# Minibinder against the REase AHJR-like domain-containing protein

The target is the REase AHJR-like domain-containing protein from Nitrobacteraceae.

Target sequence: MTADVGEREVIDLVLPRLQAEGYEVYMHPSPSVLPLFMRSYRPDAIALKSGKKVAVEVVRPSDEDRRRIQDLRSLFVGQSDWELMVIYASPSNSTEQLDVASREQIEASIREVESLRAAGQPRPAILLAYATLEAIGRALLPDEFRYPQSSVRLIEVLASQGLITPHEAKIVREASRVRNAVAHGEFGPVDDSLVDSFIEVLATLAEMVPAPSLSP

Starting binder sequence: LEDLRRQVRELITYYKAALRALEERGIPIDSPSIEELNEFYEAAAKADEATLRRWIKEFAKARAKAFRELLA

Computed backbone of the complex, before any changes:
């Protein structure tokens, strides 16, 4: 009933990163070393260094409960010295980064957006177009977008790096607002010209992604 | 028409920035000179719509190539 083999293996994957950052990691810490606000919660591990404390929680797919995770996060509100790290155990054995798409995969995605637009389906087109923008951002700036980012952060970084012009940023910001409305089930019209302009921005950004070199 | 002129000028400005970054890193690239780009920037005020649309396509490609070299 103690440590799950899968749980220990997941923590062992992240342990070297925590140690490289200067943390000392303690598995299943005794309640006596935990602060009072964790009285009803036992983390799978804690990671400690000068001025920073991290509670590590491994979440298995069978135990994934959005409400439970949200309640757990709320325990850490106002605890500036503590951070909660939630690690999802499966199906990946890695908690590091999202996969980086190839230029070929990005170009295929753009063609899918174009097909949806041409079929008179701008609502799904703008959803896929935005997902394509995120994939492009990860391909162009993998260190900046290692983990999922808000649309505001994504667009701000692209603009600050000079990868989109002010005109392109206006298009992307409006497309993001429309995409958010569609994603939340709002049924207002989606402007075809906005989708077309967004596709042009995606095509320009995709050109910046290096193609893989061929080995002789 | 005024939007197209703005787009051309923005692309040139960002292209020049990418070219300066490549020069600072010592990365060679085949490109117009800064002076030539400044001439396009000024000429955009008097170019017709067909010319502006052509320049938008050309400068978008050139800027993308410069950034690809910078990010490589």
């Amino acid at each position: 009933m103690t440590a799950d083999v899968g749980e220990r293996e997941v923590i062992d994957l992240v342990l070297p990163r925590l140690q490289a950052e200067g943390y000392e990691v303690y598995m299943h810490p005794s309640p006596s070393v935990l602060p009072l606000f964790m009285r009803s919660y036992r983390p799978d591990a804690i990671a400690l260094k000068s001025g920073k404390k991290v509670a590590v929680e491994v979440v298995r797919p069978s135990d994934e409960d959005r409400r439970r995770i949200q309640d757990l996060r709320s325990l850490f509100v106002g605890q500036s010295d503590w951070e909660l790290m939630v690690i999802y155990a499966s199906p990946s054995n890695s908690t590091e980064q999202l996969d980086v798409a190839s230029r070929e995969q990005i170009e295929a995605s753009i063609r899918e957006v174009e097909s949806l637009r041409a079929a008179g389906q701008p609502r799904p087109a703008i959803l896929l177009a935005y997902a394509t923008l995120e994939a492009i951002g990860r391909a162009l700036l993998p260190d900046e977008f290692r983990y999922p980012q808000s649309s505001v952060r994504l667009i701000e970084v692209l603009a600050s790096q000079g990868l989109i012009t002010p005109h392109e940023a206006k298009i992307v910001r409006e497309a993001s607002r429309v995409r958010n409305a569609v994603a939340h089930g709002e049924f207002g019209p989606v402007d075809d010209s906005l989708v077309d302009s967004f596709i042009e921005v995606l095509a320009t950004l995709a050109e910046m992604v290096p193609a893989p070199s061929l080995s002789p | 028409l005024e939007d197209l002129r703005r787009q051309v000028r923005e692309l040139i400005t960002y292209y020049k920035a990418a070219l300066r970054a490549l020069e600072e890193r010592g990365i060679p690239i085949d490109s117009p000179s800064i002076e030539e780009l400044n001439e396009f920037y000024e000429a955009a005020a008097k170019a017709d719509e067909a010319t502006l649309r052509r320049w938008i396509k050309e400068f978008a490609k050139a800027r993308a190539k410069a950034f690809r070299e910078l990010l490589a």

The structures and binding outcomes on this page are all computed, not measured, so experiments could tell a different story.

## 1. R63Q

The first candidate carries the mutation R63Q, in helix 3 of the binder. It is strongly disfavored by the calculation, and the starting design remains the current lead. In that lead, the binder's Arg63 forms a salt bridge with the target's Glu168, and its side chain hydrogen-bonds to the backbone of Gly162 and Leu163 in a target loop. With Gln63, the model settles on no placement it trusts, so there are no new contacts to read. A likely reason for the drop is charge: glutamine is neutral and cannot pair with Glu168 as arginine does.

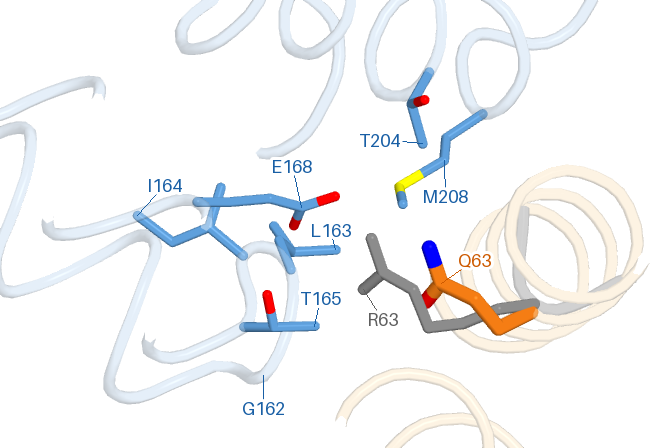
R63Q laid onto the earlier design's pose, with the old side chain in gray, the new one in orange and target residues, including Gly162, Leu163 and Glu168, in blue. Here and below, any dashes link polar atoms that lie close in one sampled model; the text counts only contacts that most of the models share.

## 2. E10N

E10N changes a residue in helix 1 of the binder. The candidate is predicted to bind worse than the current lead, so Glu10 stays. Glu10 rests against the target's Pro166, and its side chain hydrogen-bonds to the backbone of the target's His167. Asn10 still touches Pro166 but no longer makes that hydrogen bond. Asparagine is shorter than glutamate and has no charge, which probably explains why it is a poorer fit here.

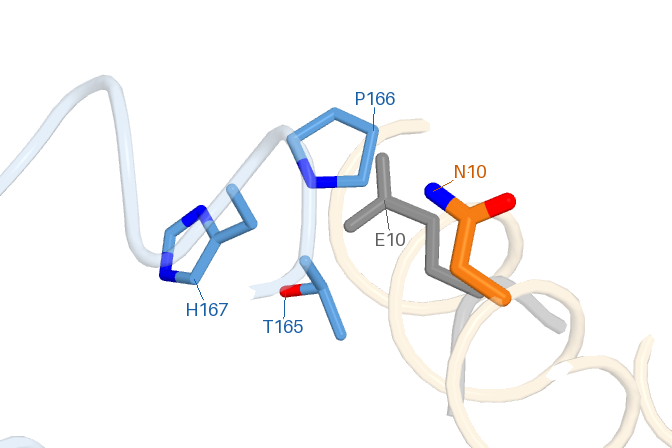
Close-up of E10N beside the target's Thr165, Pro166 and His167.

## 3. Q7S and E10W

This candidate combines Q7S with E10W, both in helix 1 of the binder. The pair is predicted to bind much worse, and neither mutation is carried forward. In the current lead, Gln7 lies against the target's His167, while Glu10 touches Pro166 and holds the backbone of His167. The model finds no dependable position for Ser7 or Trp10. Serine offers less surface than glutamine, and tryptophan replaces a charged side chain with a bulky aromatic one. Either change could plausibly hurt, but the pair does not show which matters more.

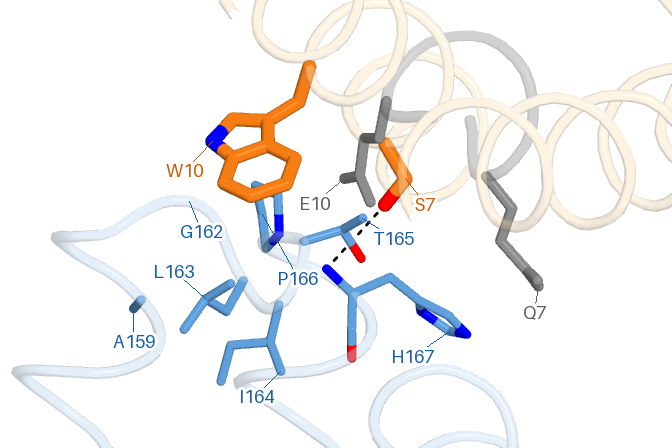
Close-up of E10W and Q7S near target residues including Thr165, Pro166 and His167.

## 4. E10I and R63Y

Here E10I in helix 1 is joined by R63Y in helix 3 of the binder. The calculation disfavors this candidate by a wide margin, and the current lead is unchanged. Glu10 and Arg63 supply the lead's polar contacts to the target's His167 backbone, the Gly162 and Leu163 backbone, and the side chain of Glu168. Neither Ile10 nor Tyr63 is placed reliably. Both replacements remove a charge, a probable contributor to the poor result, though the separate shares cannot be told apart.

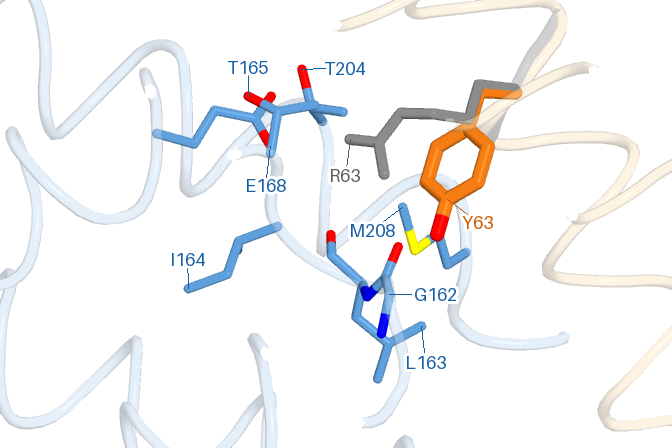
R63Y laid onto the earlier design's pose, with target residues including Gly162, Leu163 and Glu168.

## 5. L22A

L22A shortens a side chain in helix 1 of the binder, at a position with no lasting contact to the target. The prediction hardly moves, and the candidate does not replace the current lead. Ala22 makes no lasting target contact either. The simplest inference is that this position lies outside the working interface, so trimming it costs little and gains little.

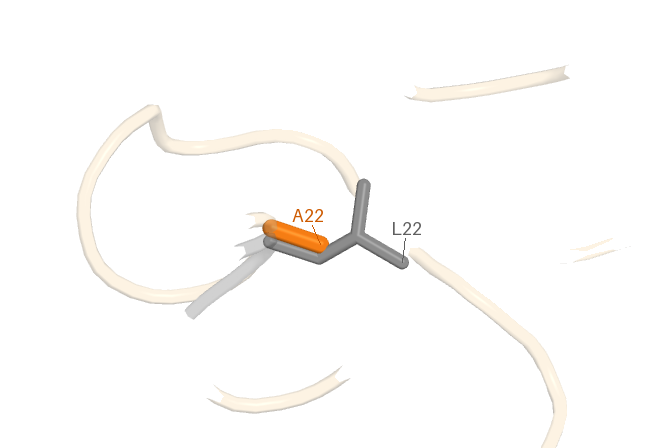
Close-up of L22A, with no target residue near enough to be drawn.

## 6. K61W

K61W places a large aromatic residue in helix 3 of the binder. This candidate is predicted to bind far better, and it becomes the current lead, with Trp61 carried forward. Lys61 had no steady contact with the target, whereas Trp61 lies against the target's Glu207. The change has a price elsewhere: Arg63 gives up its hydrogen bonds to the backbone of Gly162 and Leu163, and Arg68 loses one to the backbone of Glu207. The broad surface of tryptophan probably more than makes up for these losses, by covering a patch of target helix that lysine left open.

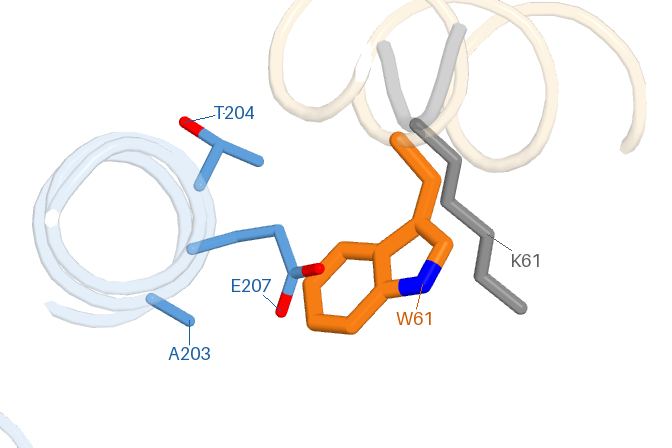
Close-up of K61W beside the target's Ala203, Thr204 and Glu207.

## 7. A60K and K65R

A60K and K65R sit on either side of the main helix 3 contacts in the binder. Together they are predicted to bind worse, so Ala60 and Lys65 remain in the current lead. On paper the exchange looks attractive. Ala60 only grazes the target's Thr204, while Lys60 forms a salt bridge with the target's Glu200. At position 65, lysine and arginine alike make only marginal contact with Glu207. The contacts therefore do not explain the result, and the pair leaves open which mutation is responsible.

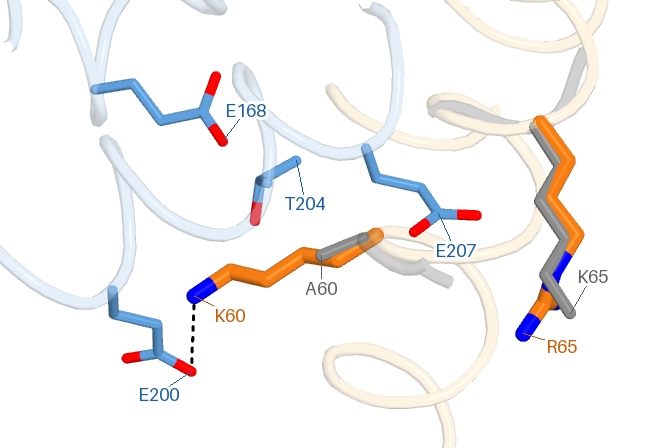
Close-up of A60K and K65R near the target's Glu168, Glu200, Thr204 and Glu207.

## 8. Q7N and E10V

Another helix 1 pair on the binder combines Q7N with E10V. It is strongly disfavored by the calculation, and the current lead keeps Gln7 and Glu10. Asn7 retains what Gln7 had, both the hydrogen bond to the target's His167 and the contact with its side chain. Val10 still touches Thr165, but loses Pro166 and the hydrogen bond to the His167 backbone. Valine has no polar group in its side chain to replace that bond, a plausible part of the penalty. Because the mutations came together, a cost from Asn7 cannot be excluded.

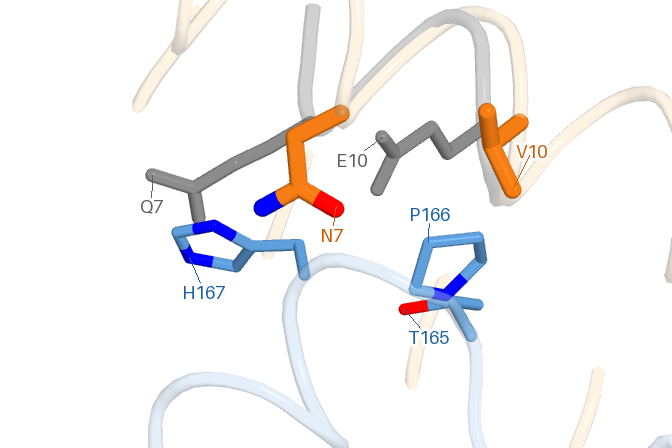
Close-up of E10V and Q7N near the target's Thr165, Pro166 and His167.

## 9. R68K

R68K swaps one positively charged residue for another in helix 3 of the binder. The outcome is about level with the current lead, which keeps Arg68. Arginine forms a salt bridge with the target's Glu207 and also touches Glu207 and Met208. Lysine holds on to Met208 but loses the contacts with Glu207. Both sit close to the target's Arg103, an unfavorable neighbor of like charge. The lost salt bridge would suggest a penalty, yet little is predicted, and the listed contacts do not say why.

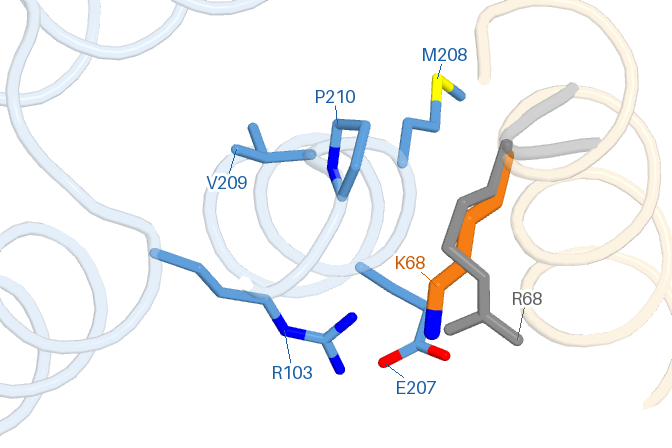
Close-up of R68K near target residues including Arg103, Glu207 and Met208.

## 10. A64V

A64V adds modest bulk in helix 3 of the binder, where the chain runs close to the target. The candidate is predicted to bind much worse, and Ala64 stays in the current lead. Val64 touches the same target residues as Ala64: Thr204, Glu207 and Met208. Elsewhere, the binder's Gln7 loses its hydrogen bond to His167, and Arg68 trades its contact with Met208 for a hydrogen bond to the backbone of Glu207. One reading is that the larger side chain crowds a tight spot and disturbs its surroundings.

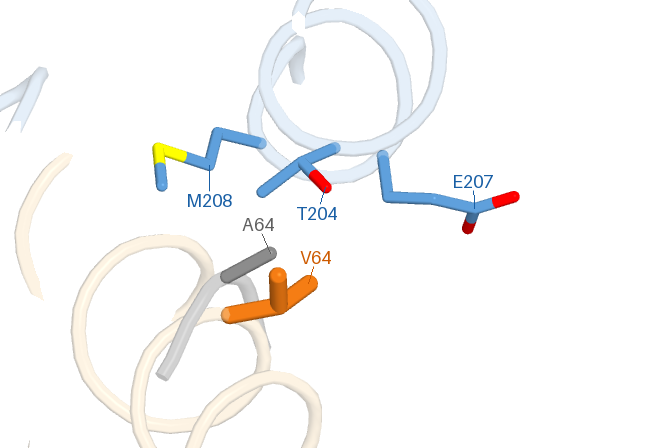
Close-up of A64V beside the target's Thr204, Glu207 and Met208.

## 11. Q7Y

Q7Y puts an aromatic residue with a hydroxyl group in helix 1 of the binder. The calculation favors it, and Tyr7 joins Trp61 in the current lead. Gln7 touched and hydrogen-bonded to the target's His167. Tyr7 gives up that hydrogen bond but keeps the contact, reaches Glu168 as well, and hydrogen-bonds to it. The binder's Glu10 also gains a hydrogen bond to Thr165 and a contact with His167. Tyrosine probably suits this place because it combines a large aromatic surface with a polar group.

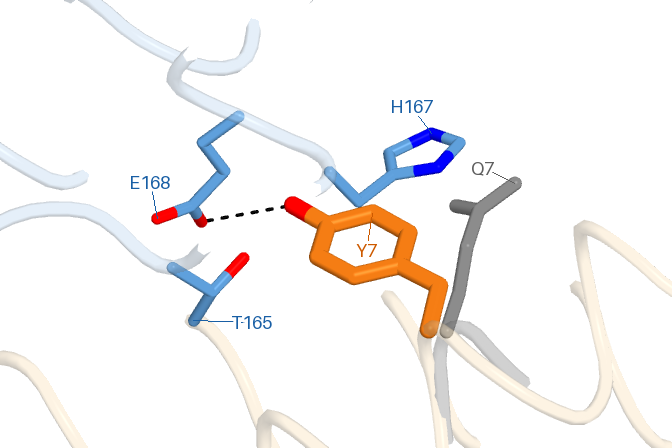
Close-up of Q7Y beside the target's Thr165, His167 and Glu168.

## 12. R6T and P28S

This candidate pairs R6T in helix 1 of the binder with P28S in a binder loop. It is predicted to bind better, and both mutations are carried into the current lead. Neither the old residues nor the new ones make steady contact with the target, so the interface offers no explanation. Since the mutations were tried only together, neither can be credited alone.

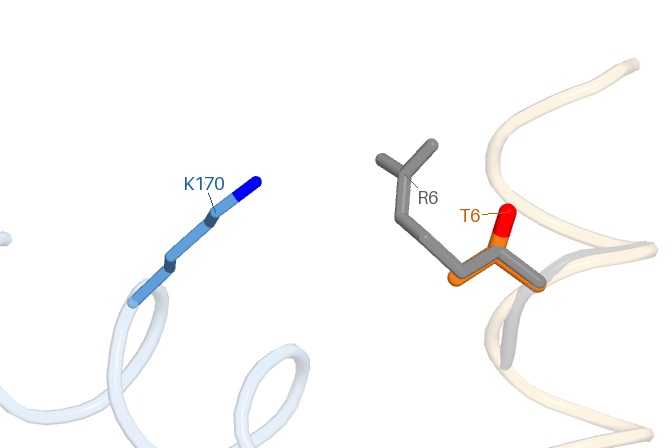
Close-up of R6T, with the target's Lys170 drawn.

## 13. Y7T

Y7T returns to position 7 in helix 1 of the binder, this time with a smaller residue. The candidate is predicted to bind far worse, so Tyr7 stays. Thr7 still touches the target's His167 but loses both the contact and the hydrogen bond with Glu168. The binder's Glu10 also loses its hydrogen bond to Thr165 and its contact with His167. Threonine keeps a hydroxyl group but lacks the aromatic ring and the reach of tyrosine, which likely accounts for much of the drop.

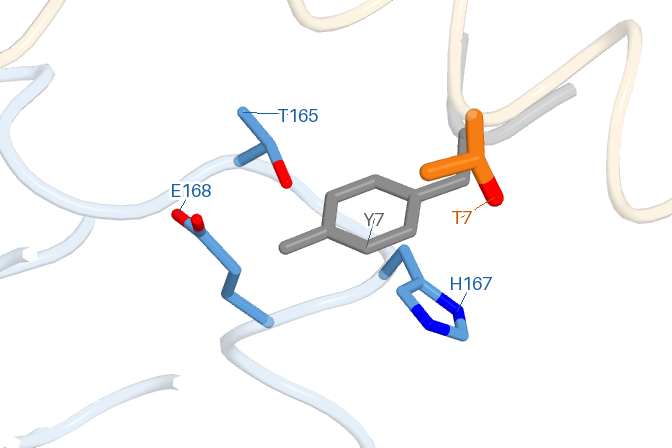
Close-up of Y7T beside the target's Thr165, His167 and Glu168.

## 14. E10Y and A64L

E10Y in helix 1 and A64L in helix 3 both enlarge side chains on the binder. The calculation strongly disfavors the pair, and the current lead stands. Glu10 hydrogen-bonds to the target's Thr165 and to the backbone of His167, while Ala64 nestles against Thr204, Glu207 and Met208. The model gives no trustworthy placement for Tyr10 or Leu64. Lost charge at one position and added bulk at the other are both reasonable suspects, and the pair cannot separate them.

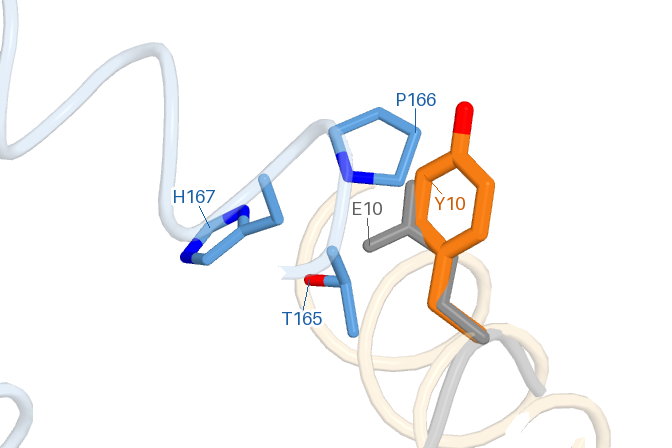
E10Y laid onto the earlier design's pose, with the target's Thr165, Pro166 and His167.

## 15. E10L and W61Y

E10L in helix 1 is combined with W61Y in helix 3 of the binder. This candidate is predicted to bind much worse, and neither mutation is kept. Leu10 still touches the target's Thr165 and Pro166 but has lost the hydrogen bonds that Glu10 made to Thr165 and the His167 backbone. Tyr61 keeps Glu207 and loses Ala203. Farther along helix 3, Phe67 no longer reaches Leu163, and Arg68 loses some of its contact with Glu207. Leucine's nonpolar side chain cannot replace the lost hydrogen bonds, though the smaller ring at position 61 may matter too.

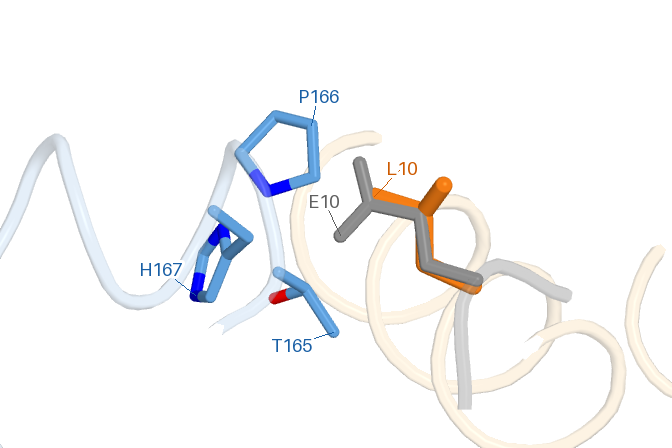
Close-up of E10L beside the target's Thr165, Pro166 and His167.

## 16. Y7N and F67H

Y7N in helix 1 is tried alongside F67H in helix 3 of the binder. The pair is heavily disfavored by the calculation, leaving the current lead as it was. Asn7 keeps the target's His167 but loses Glu168, and the binder's Glu10 again loses its hydrogen bond to Thr165 and its contact with His167. His67 still meets Leu163 and Met208 but not Gly162. Arg63 gains a hydrogen bond to the backbone of Leu163 while losing Met208. Asparagine is smaller than tyrosine, and histidine more polar than phenylalanine; either could contribute.

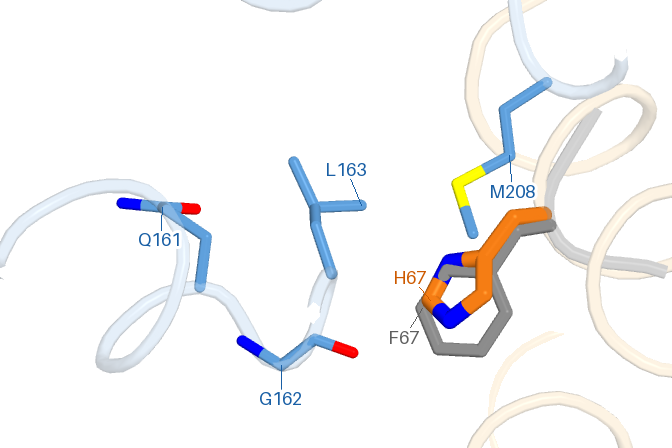
Close-up of F67H near the target's Gln161, Gly162, Leu163 and Met208.

## The best design

The best design carries R6T, Q7Y, P28S and K61W, and is predicted to bind far better than the starting design.

Final binder sequence: LEDLRTYVRELITYYKAALRALEERGISIDSPSIEELNEFYEAAAKADEATLRRWIKEFAWARAKAFRELLA

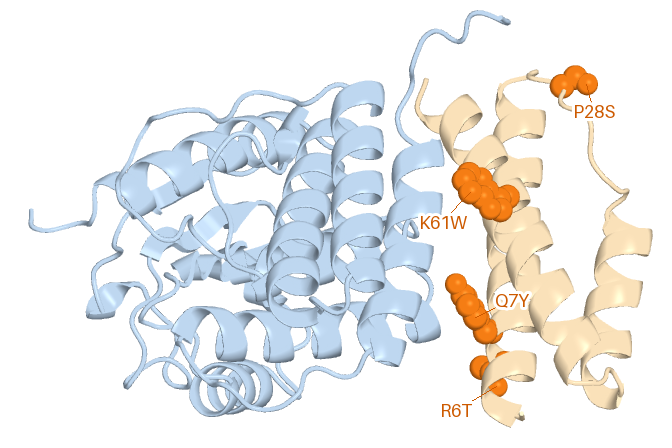
The whole final complex, with the target in pale blue, the binder in pale orange and the side chains that differ from the start as orange spheres.

## What this target wants from a binder

The predictions favor a binder that lays helix 1 along the target's Thr165 to Glu168 stretch and helix 3 along Ala203 to Met208, with the loop at Gly162 and Leu163 also in reach.

On helix 1, position 10 favors glutamate, which can hydrogen-bond to the backbone of His167. Asparagine alone is predicted to be worse, and every pair that replaces Glu10 with a nonpolar or aromatic residue also does badly. Position 7 favors tyrosine, large and aromatic but still able to hydrogen-bond to Glu168. Threonine there is clearly disfavored, and serine and asparagine appear only in losing pairs.

On helix 3, position 61 favors tryptophan against Ala203 and Glu207; tyrosine was tried only alongside a change at Glu10, so its own effect is uncertain. Position 63 favors arginine, whose positive charge pairs with Glu168. Position 64 favors alanine: valine is disfavored on its own, and leucine fails in a pair. Position 67 holds phenylalanine against Gly162, Leu163 and Met208, with the case against histidine resting on one pair. Position 68 seems to accept either arginine or lysine.

The predictions advise against removing the charges at positions 10 and 63, and against adding bulk at 64. They also warn that a new salt bridge is no guarantee: Lys60 gained one, in a pair that still came out worse. Finally, the gain from R6T with P28S shows that changes away from the interface can matter, for reasons the contacts do not reveal.